The target is a nuclear receptor domain-containing protein from Ditylenchus dipsaci.

Target sequence: MHNLNSFKNVEEKPKYCLVCLQPTHCMHYNIPSCYGCKSSFRRIILSGRRFTCYSENLASFKHVLRCRACRFDRSILMGMNPLFLKLPEGTDIDAICAEIANRRHYLSKKYKDAKQIWMQVMGAETSAASS

Starting minibinder sequence: QKHDRQYQYIIEDMGWYAELLKELEDSGNDEYADRFLAYARRSIKRQYNYVESQSSDDSDDKQYLKDKFKKFERYLDDFERRRRRQ

The predicted pose of the binder on its target:
């Protein structure tokens, strides 16, 4: 009959960047993310260079902040969509999107850590909201 | 062609969300499963609204995407119903 306001707290959005866990109220490239991670993802794509990290520690927020390769891979795994990039004229957006999609498939199969990463972010949001 | 790539990425997001929901359910993380369910609903709704706002395209690919959204929302509804177990 009357309103069901018991779900208002569920409507509040992720307060943390999915890539680095720093506070944000912004969405970039379709995921909650901070400006730094937005810039890092765009800059790496524009550079045409790719980096390798031998430790490959995508689950550590501290490592992700210090490693461009893992930060990029975590951005991909968490769902940054390259179609939302504003790229210079002449950029082969189809090739970039295909590369990122292929890497996302690889990362999701190699790292069964997607659940762990989401739990880390959700744990941070729960602590901030209740405490 | 370019539209196909855009829609494919969105469809793949639904697959990733379903995989994550199942992993959270199987591990017994009910609180996180509920929060991720809410996130997945909002993320897919935002992507659907974005696609609708690009109304220069009323192709079969757009209709295919709309059908996928409906099926995925039914999946989310079924997932939520299972968790209540009545």

All structures and changes in binding reported here are predictions, not measurements.

The first step, K2F, replaces a binder loop lysine that only grazes target D94. All told, the variant is predicted to bind no differently. F2 rests on target L83, a contact that seems to add little, and the starting design remains the running best.

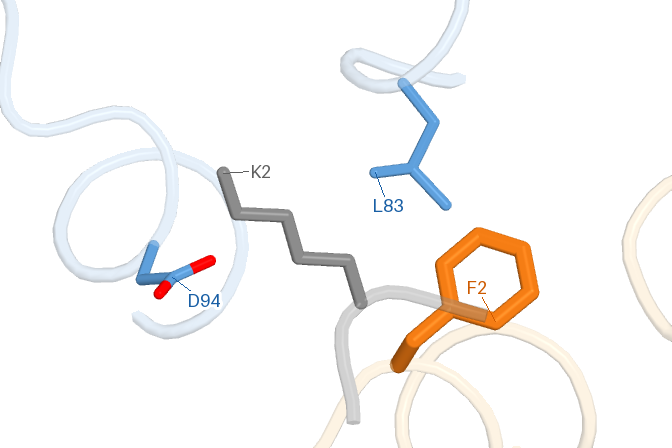
K2F near target L83 and D94, with the old side chain gray, the new one orange and target residues blue. Here and below, any dashes link polar atoms that lie close in one sampled model; only those that persist from model to model count as bonds in the text.

Q6D alters a first-helix glutamine lying against target L83. Relative to the running best, the variant is predicted to bind worse and is dropped. It has no reliable pose, but repulsion from nearby target D94 is a plausible cause.

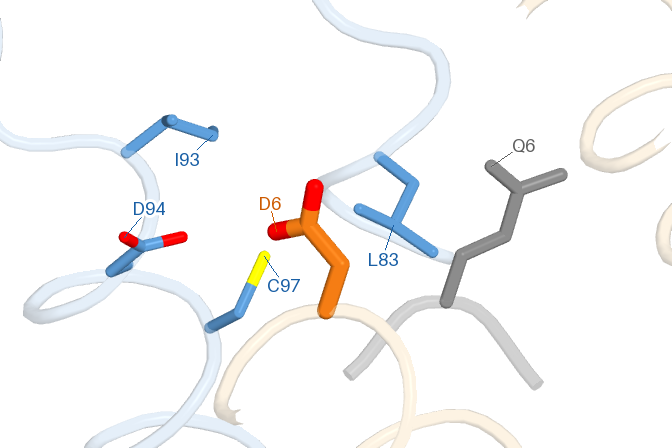
Q6D with target L83, I93, D94 and C97.

Y9E replaces a first-helix tyrosine that hydrogen-bonds to the backbone of target M80 and packs against N81, P82 and I100. One would expect this variant to bind far more weakly. No dependable pose emerges, presumably because a charged carboxylate cannot fill the ring's largely nonpolar site. Y9 stays.

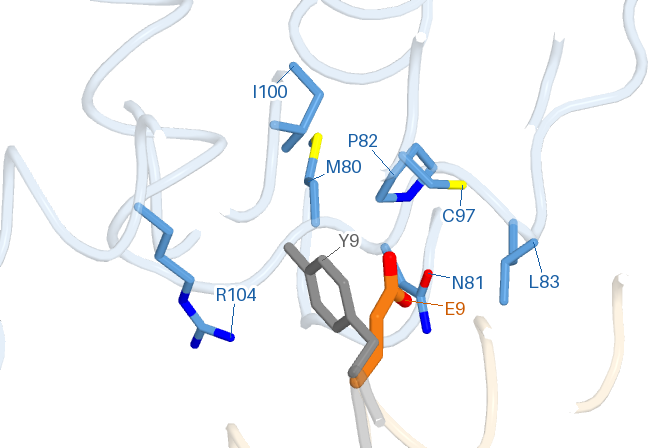
Y9E, laid onto the earlier pose, with target M80, N81, P82 and I100.

K2E+Y50W changes the lysine near target D94 and a second-helix tyrosine resting on target F84. Carrying both, the binder is essentially unchanged in predicted binding. E2 finds no lasting partner, while W50 covers target L83 and F84 without evident benefit. Neither is kept.

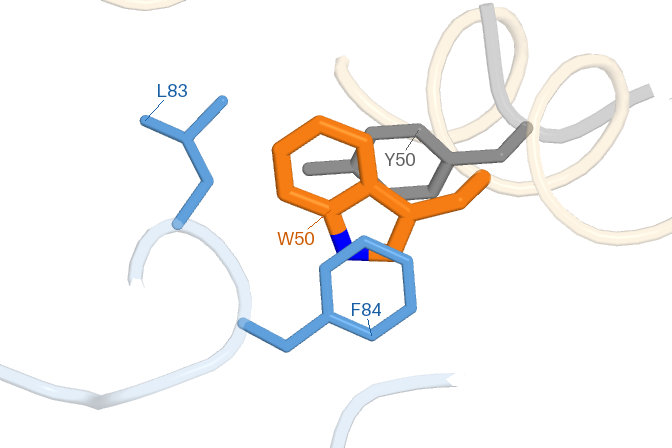
Y50W with target L83 and F84.

E12D+D13L+L20R alters the first helix, where E12 brushes target A101, D13 forms a salt bridge with target R104, and L20 contacts target K115 and W118. The modelled grip is looser than before, and the set is discarded. The pose is uncertain and the blame cannot be divided, although an arginine beside target K115 could be repelled.

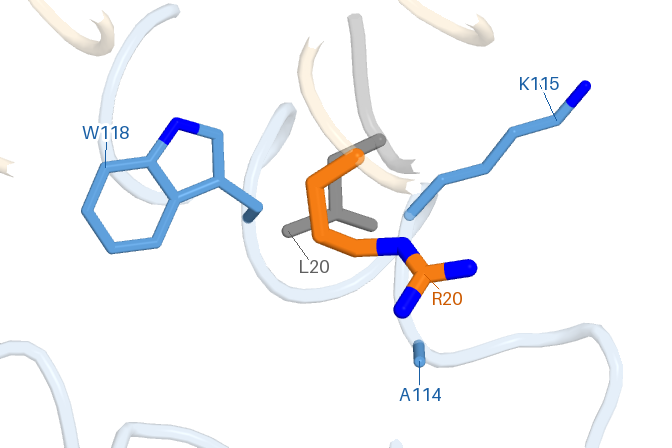
L20R with target A114, K115 and W118.

E31L+R42K changes second-helix residues that skim the target, E31 at T126 and R42 at V10 and E12. The variant is predicted to perform on par with the running best and is not adopted. L31 remains marginal and K42 meets target M27, suggesting that both positions are peripheral.

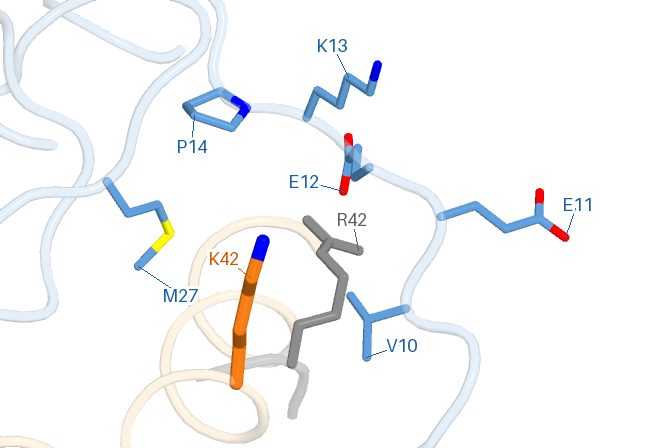
R42K with target V10, E12 and M27.

Q6R again replaces the glutamine on target L83. All told, the variant is predicted to bind more strongly and becomes the running best. R6 keeps that contact and forms a salt bridge with target D94, while binder Q8 and Q47 gain hydrogen bonds to target N102 and N81. Charge complementarity would explain why arginine helps where aspartate hurts.

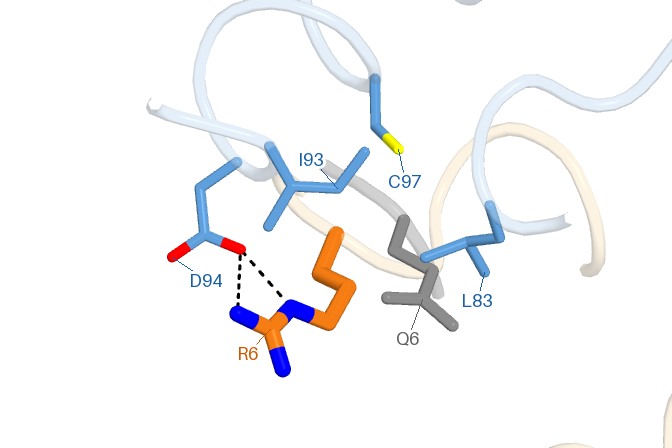
Q6R with target L83 and D94, the old binder laid onto the new pose.

Y50L removes a tyrosine that now lies across target L83 and F84 and hydrogen-bonds to the L83 backbone. Relative to the running best, the variant is predicted to bind better and is carried forward. L50 retains the packing without the bond, and binder Q47 trades its bond to target N81 for contact with F84. A smaller side chain may sit more easily here.

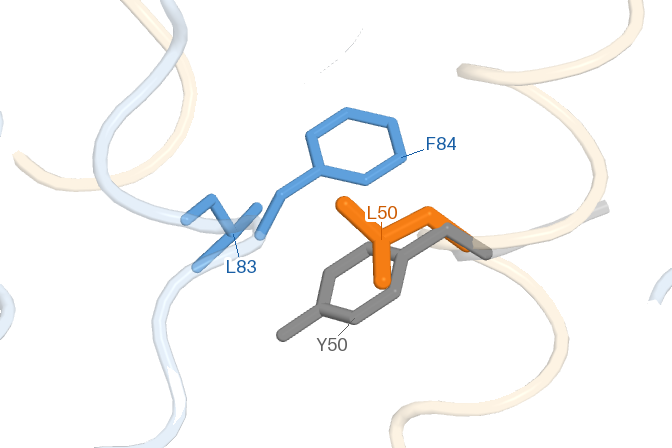
Y50L with target L83 and F84.

Y9F+R35Y acts on both helices. Y9 is lodged between target G79–P82 and I100–R104, bonding to the backbone of I76, G79 and M80. R35 lies on target M122, bonds to its backbone and to T126, and pairs with E125. One would expect the variant to bind more tightly, and it becomes the running best. F9 keeps most of the packing, Y35 lies along target M122, E125 and T126, and binder E19 gains a salt bridge to target K115. Ring packing apparently matters more than the lost polar bonds, though neither mutation can be credited alone.

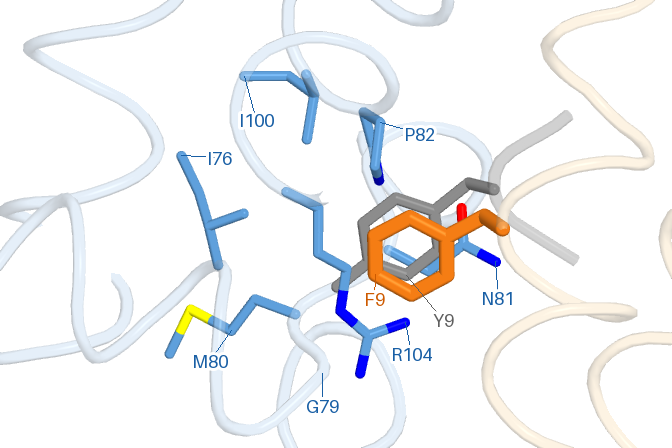
Y9F with target I76, G79, M80, N81, I100 and R104.

Y32W+R46Y changes the second helix, where Y32 covers target M119, M122, G123 and T126, and R46 hydrogen-bonds to target N30. Carrying the pair, the binder is severely impaired in predicted binding. W32 retains only target M122, Y46 turns to target F84, and binder F9 loses target G79 and M80. The added bulk may unseat the binder, and both are rejected.

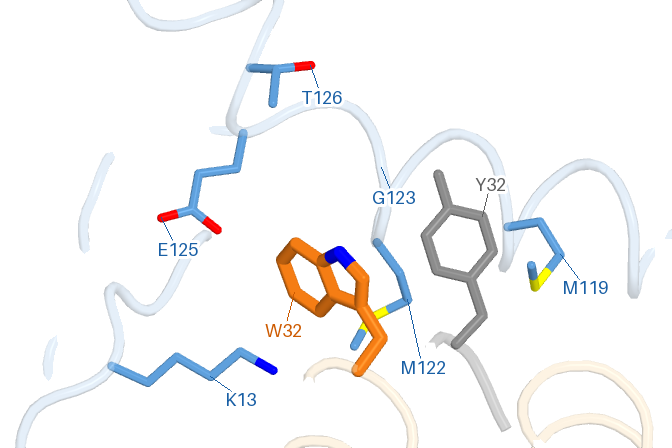
Y32W with target M119, M122, G123 and T126.

Q47E adds a charge to a glutamine that touches target N30 and F84 and, in the current model, bonds to N81. The computed grip is looser than before, so Q47 stays. E47 bonds to both asparagines, but binder R6 loses its salt bridge and F9 some packing. Those distant losses may outweigh the local gain.

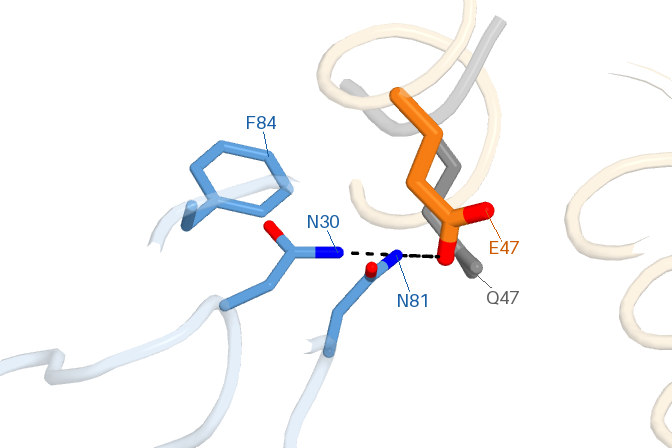
Q47E with target N30, N81 and F84.

E12K reverses the charge of a binder residue loosely facing target R104, H105 and Y111. The variant is predicted to perform worse than the running best and is dropped. The pose shifts, K12 only skims target A101 and N102, and binder R6 loses its salt bridge. Repulsion from target R104 may drive the movement.

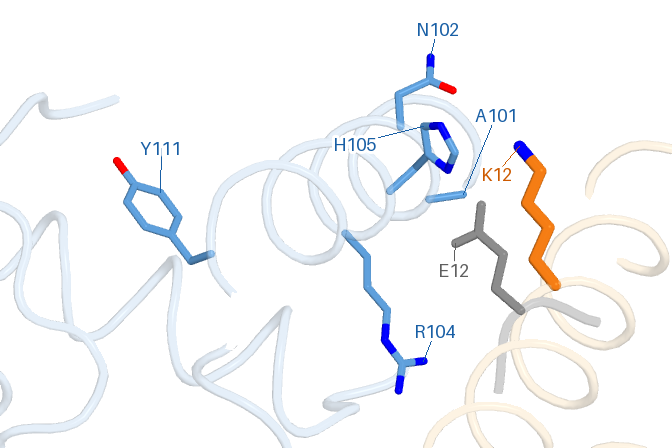
E12K with target A101, N102, R104 and H105.

E12Q+F36H+L50I alters the same glutamate, a phenylalanine on target W118 and M122, and the leucine on target L83 and F84. All told, predicted binding is about the same, and the set is not kept. Q12 bonds to the backbone of target A101, H36 bonds to W118 but leaves M122, and I50 packs like leucine. Gains and losses may cancel.

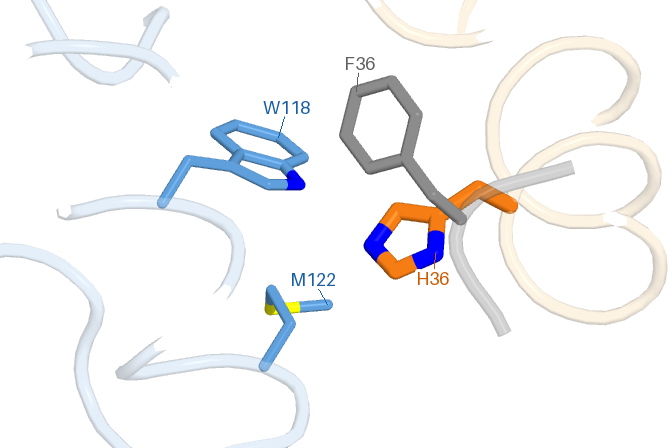
F36H with target W118 and M122.

I10H+W16E+R46I replaces an isoleucine grazing target N81, a tryptophan on target Y111 and A114, and the arginine bonded to target N30. Relative to the running best, the variant is expected to bind much worse and is discarded. H10 stays marginal, E16 hardly reaches the target, and I46 settles on target M27 and F84. Losing the large ring or the N30 bond could each be costly.

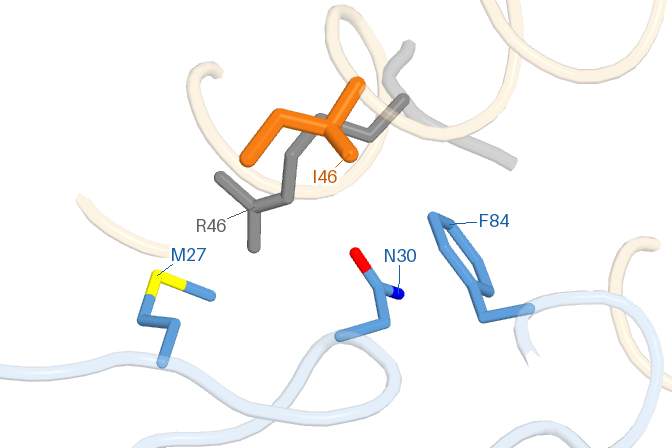
R46I with target M27, N30 and F84.

R6Y+D13E changes the residues forming salt bridges with target D94 and R104, respectively. One would expect the variant to bind more weakly, and it is set aside. Y6 rests on target L83 and C97, E13 only brushes R104 and its surroundings, and both bridges disappear. The earlier substitutions at position 6 suggest that its lost charge contributes.

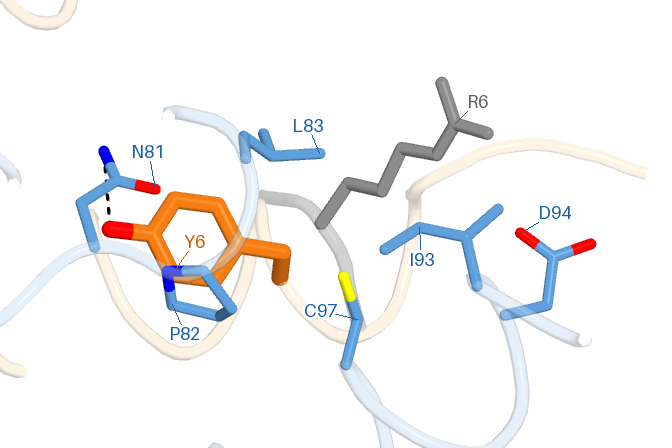
R6Y with target L83, D94 and C97.

Y32F+Y35W+S43F alters the tyrosines along target M119–T126 and a serine hydrogen-bonded to target N30. Carrying these, the binder is greatly impaired in predicted binding, and none is kept. F32 preserves its packing, but W35 holds only target M122, and F43 touches N30 without bonding. The two enlarged side chains are the likelier culprits.

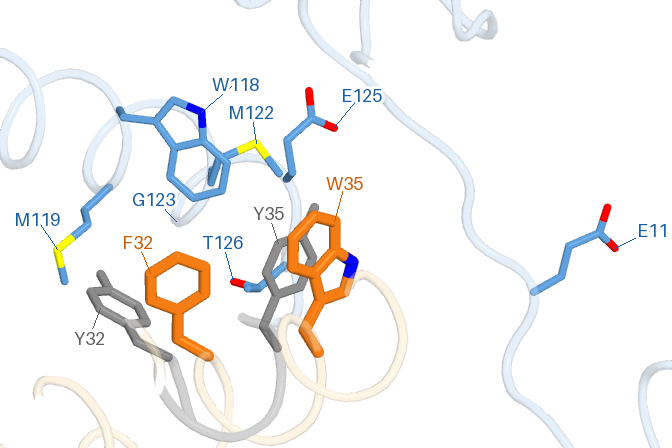
Y32F+Y35W with target M119, M122, G123, E125 and T126.

L50Q puts a polar side chain in place of the leucine on target L83 and F84. The modelled grip is no tighter or looser than before, so L50 stays. Q50 packs on both and bonds to the L83 backbone, suggesting that moderate size matters more here than polarity.

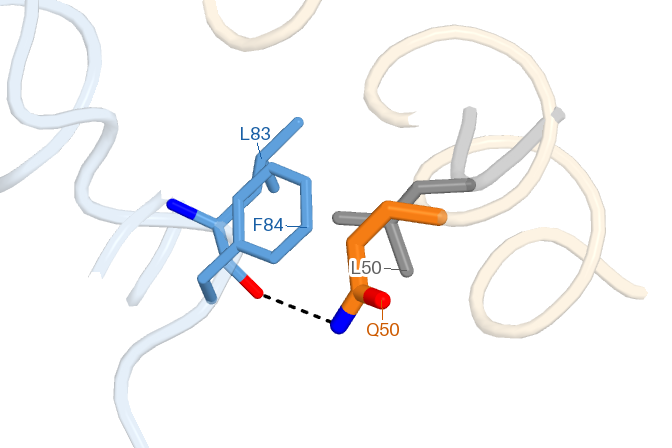
L50Q with target L83 and F84.

R5G+D13Q+L20F changes an arginine on target A98, the aspartate paired with target R104, and a leucine on target W118. The variant is predicted to outperform the running best and replaces it. G5 and Q13 make little contact, whereas F20 spreads across target K115, W118, M119 and M122, and binder E12 bonds to target H105. The broader nonpolar contact is a plausible cause, although it is not isolated.

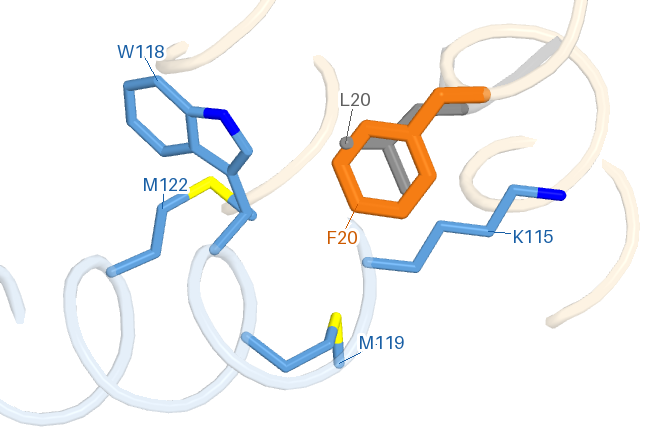
L20F with target K115, W118, M119 and M122.

The overall best design carries R5G+Q6R+Y9F+D13Q+L20F+R35Y+Y50L. It has a confidently modelled interface and is predicted to bind far better than the start.

Final sequence: QKHDGRYQFIIEQMGWYAEFLKELEDSGNDEYADYFLAYARRSIKRQYNLVESQSSDDSDDKQYLKDKFKKFERYLDDFERRRRRQ

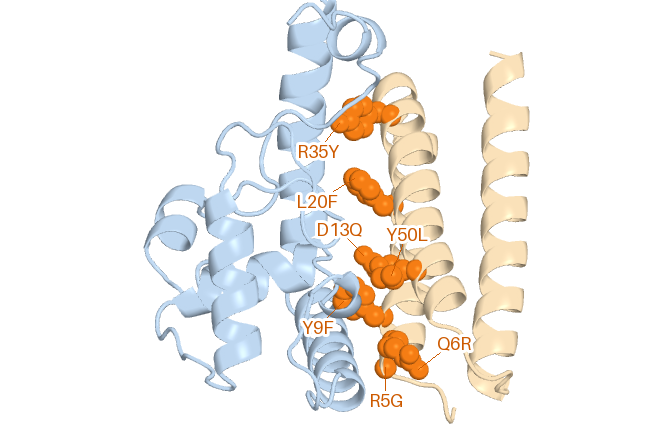
The final complex, with the target pale blue, the binder pale orange and side chains that differ from the start as orange spheres.

On the binder's first helix, the predictions favor arginine at 6 against target D94 and an aromatic ring at 9 between target M80 and I100; the salt bridge from position 13 appears dispensable. The target surface from A114 to T126 suits a cluster of binder rings, W16, F20, Y32, Y35 and F36, although their separate contributions are unresolved. On the second helix, the favored design has neutral Q47 beside target N81, polar S43 and R46 bonding to target N30, and a medium-sized side chain at 50 over target L83 and F84.

The predictions argue against acidic residues at binder positions 6, 9 and 47, and against lysine at 12. Less certainly, because these mutations came in groups, they disfavor a charge at 16 or 20, tryptophan at 32 or 35, and giving up the hydrogen bonds to target N30.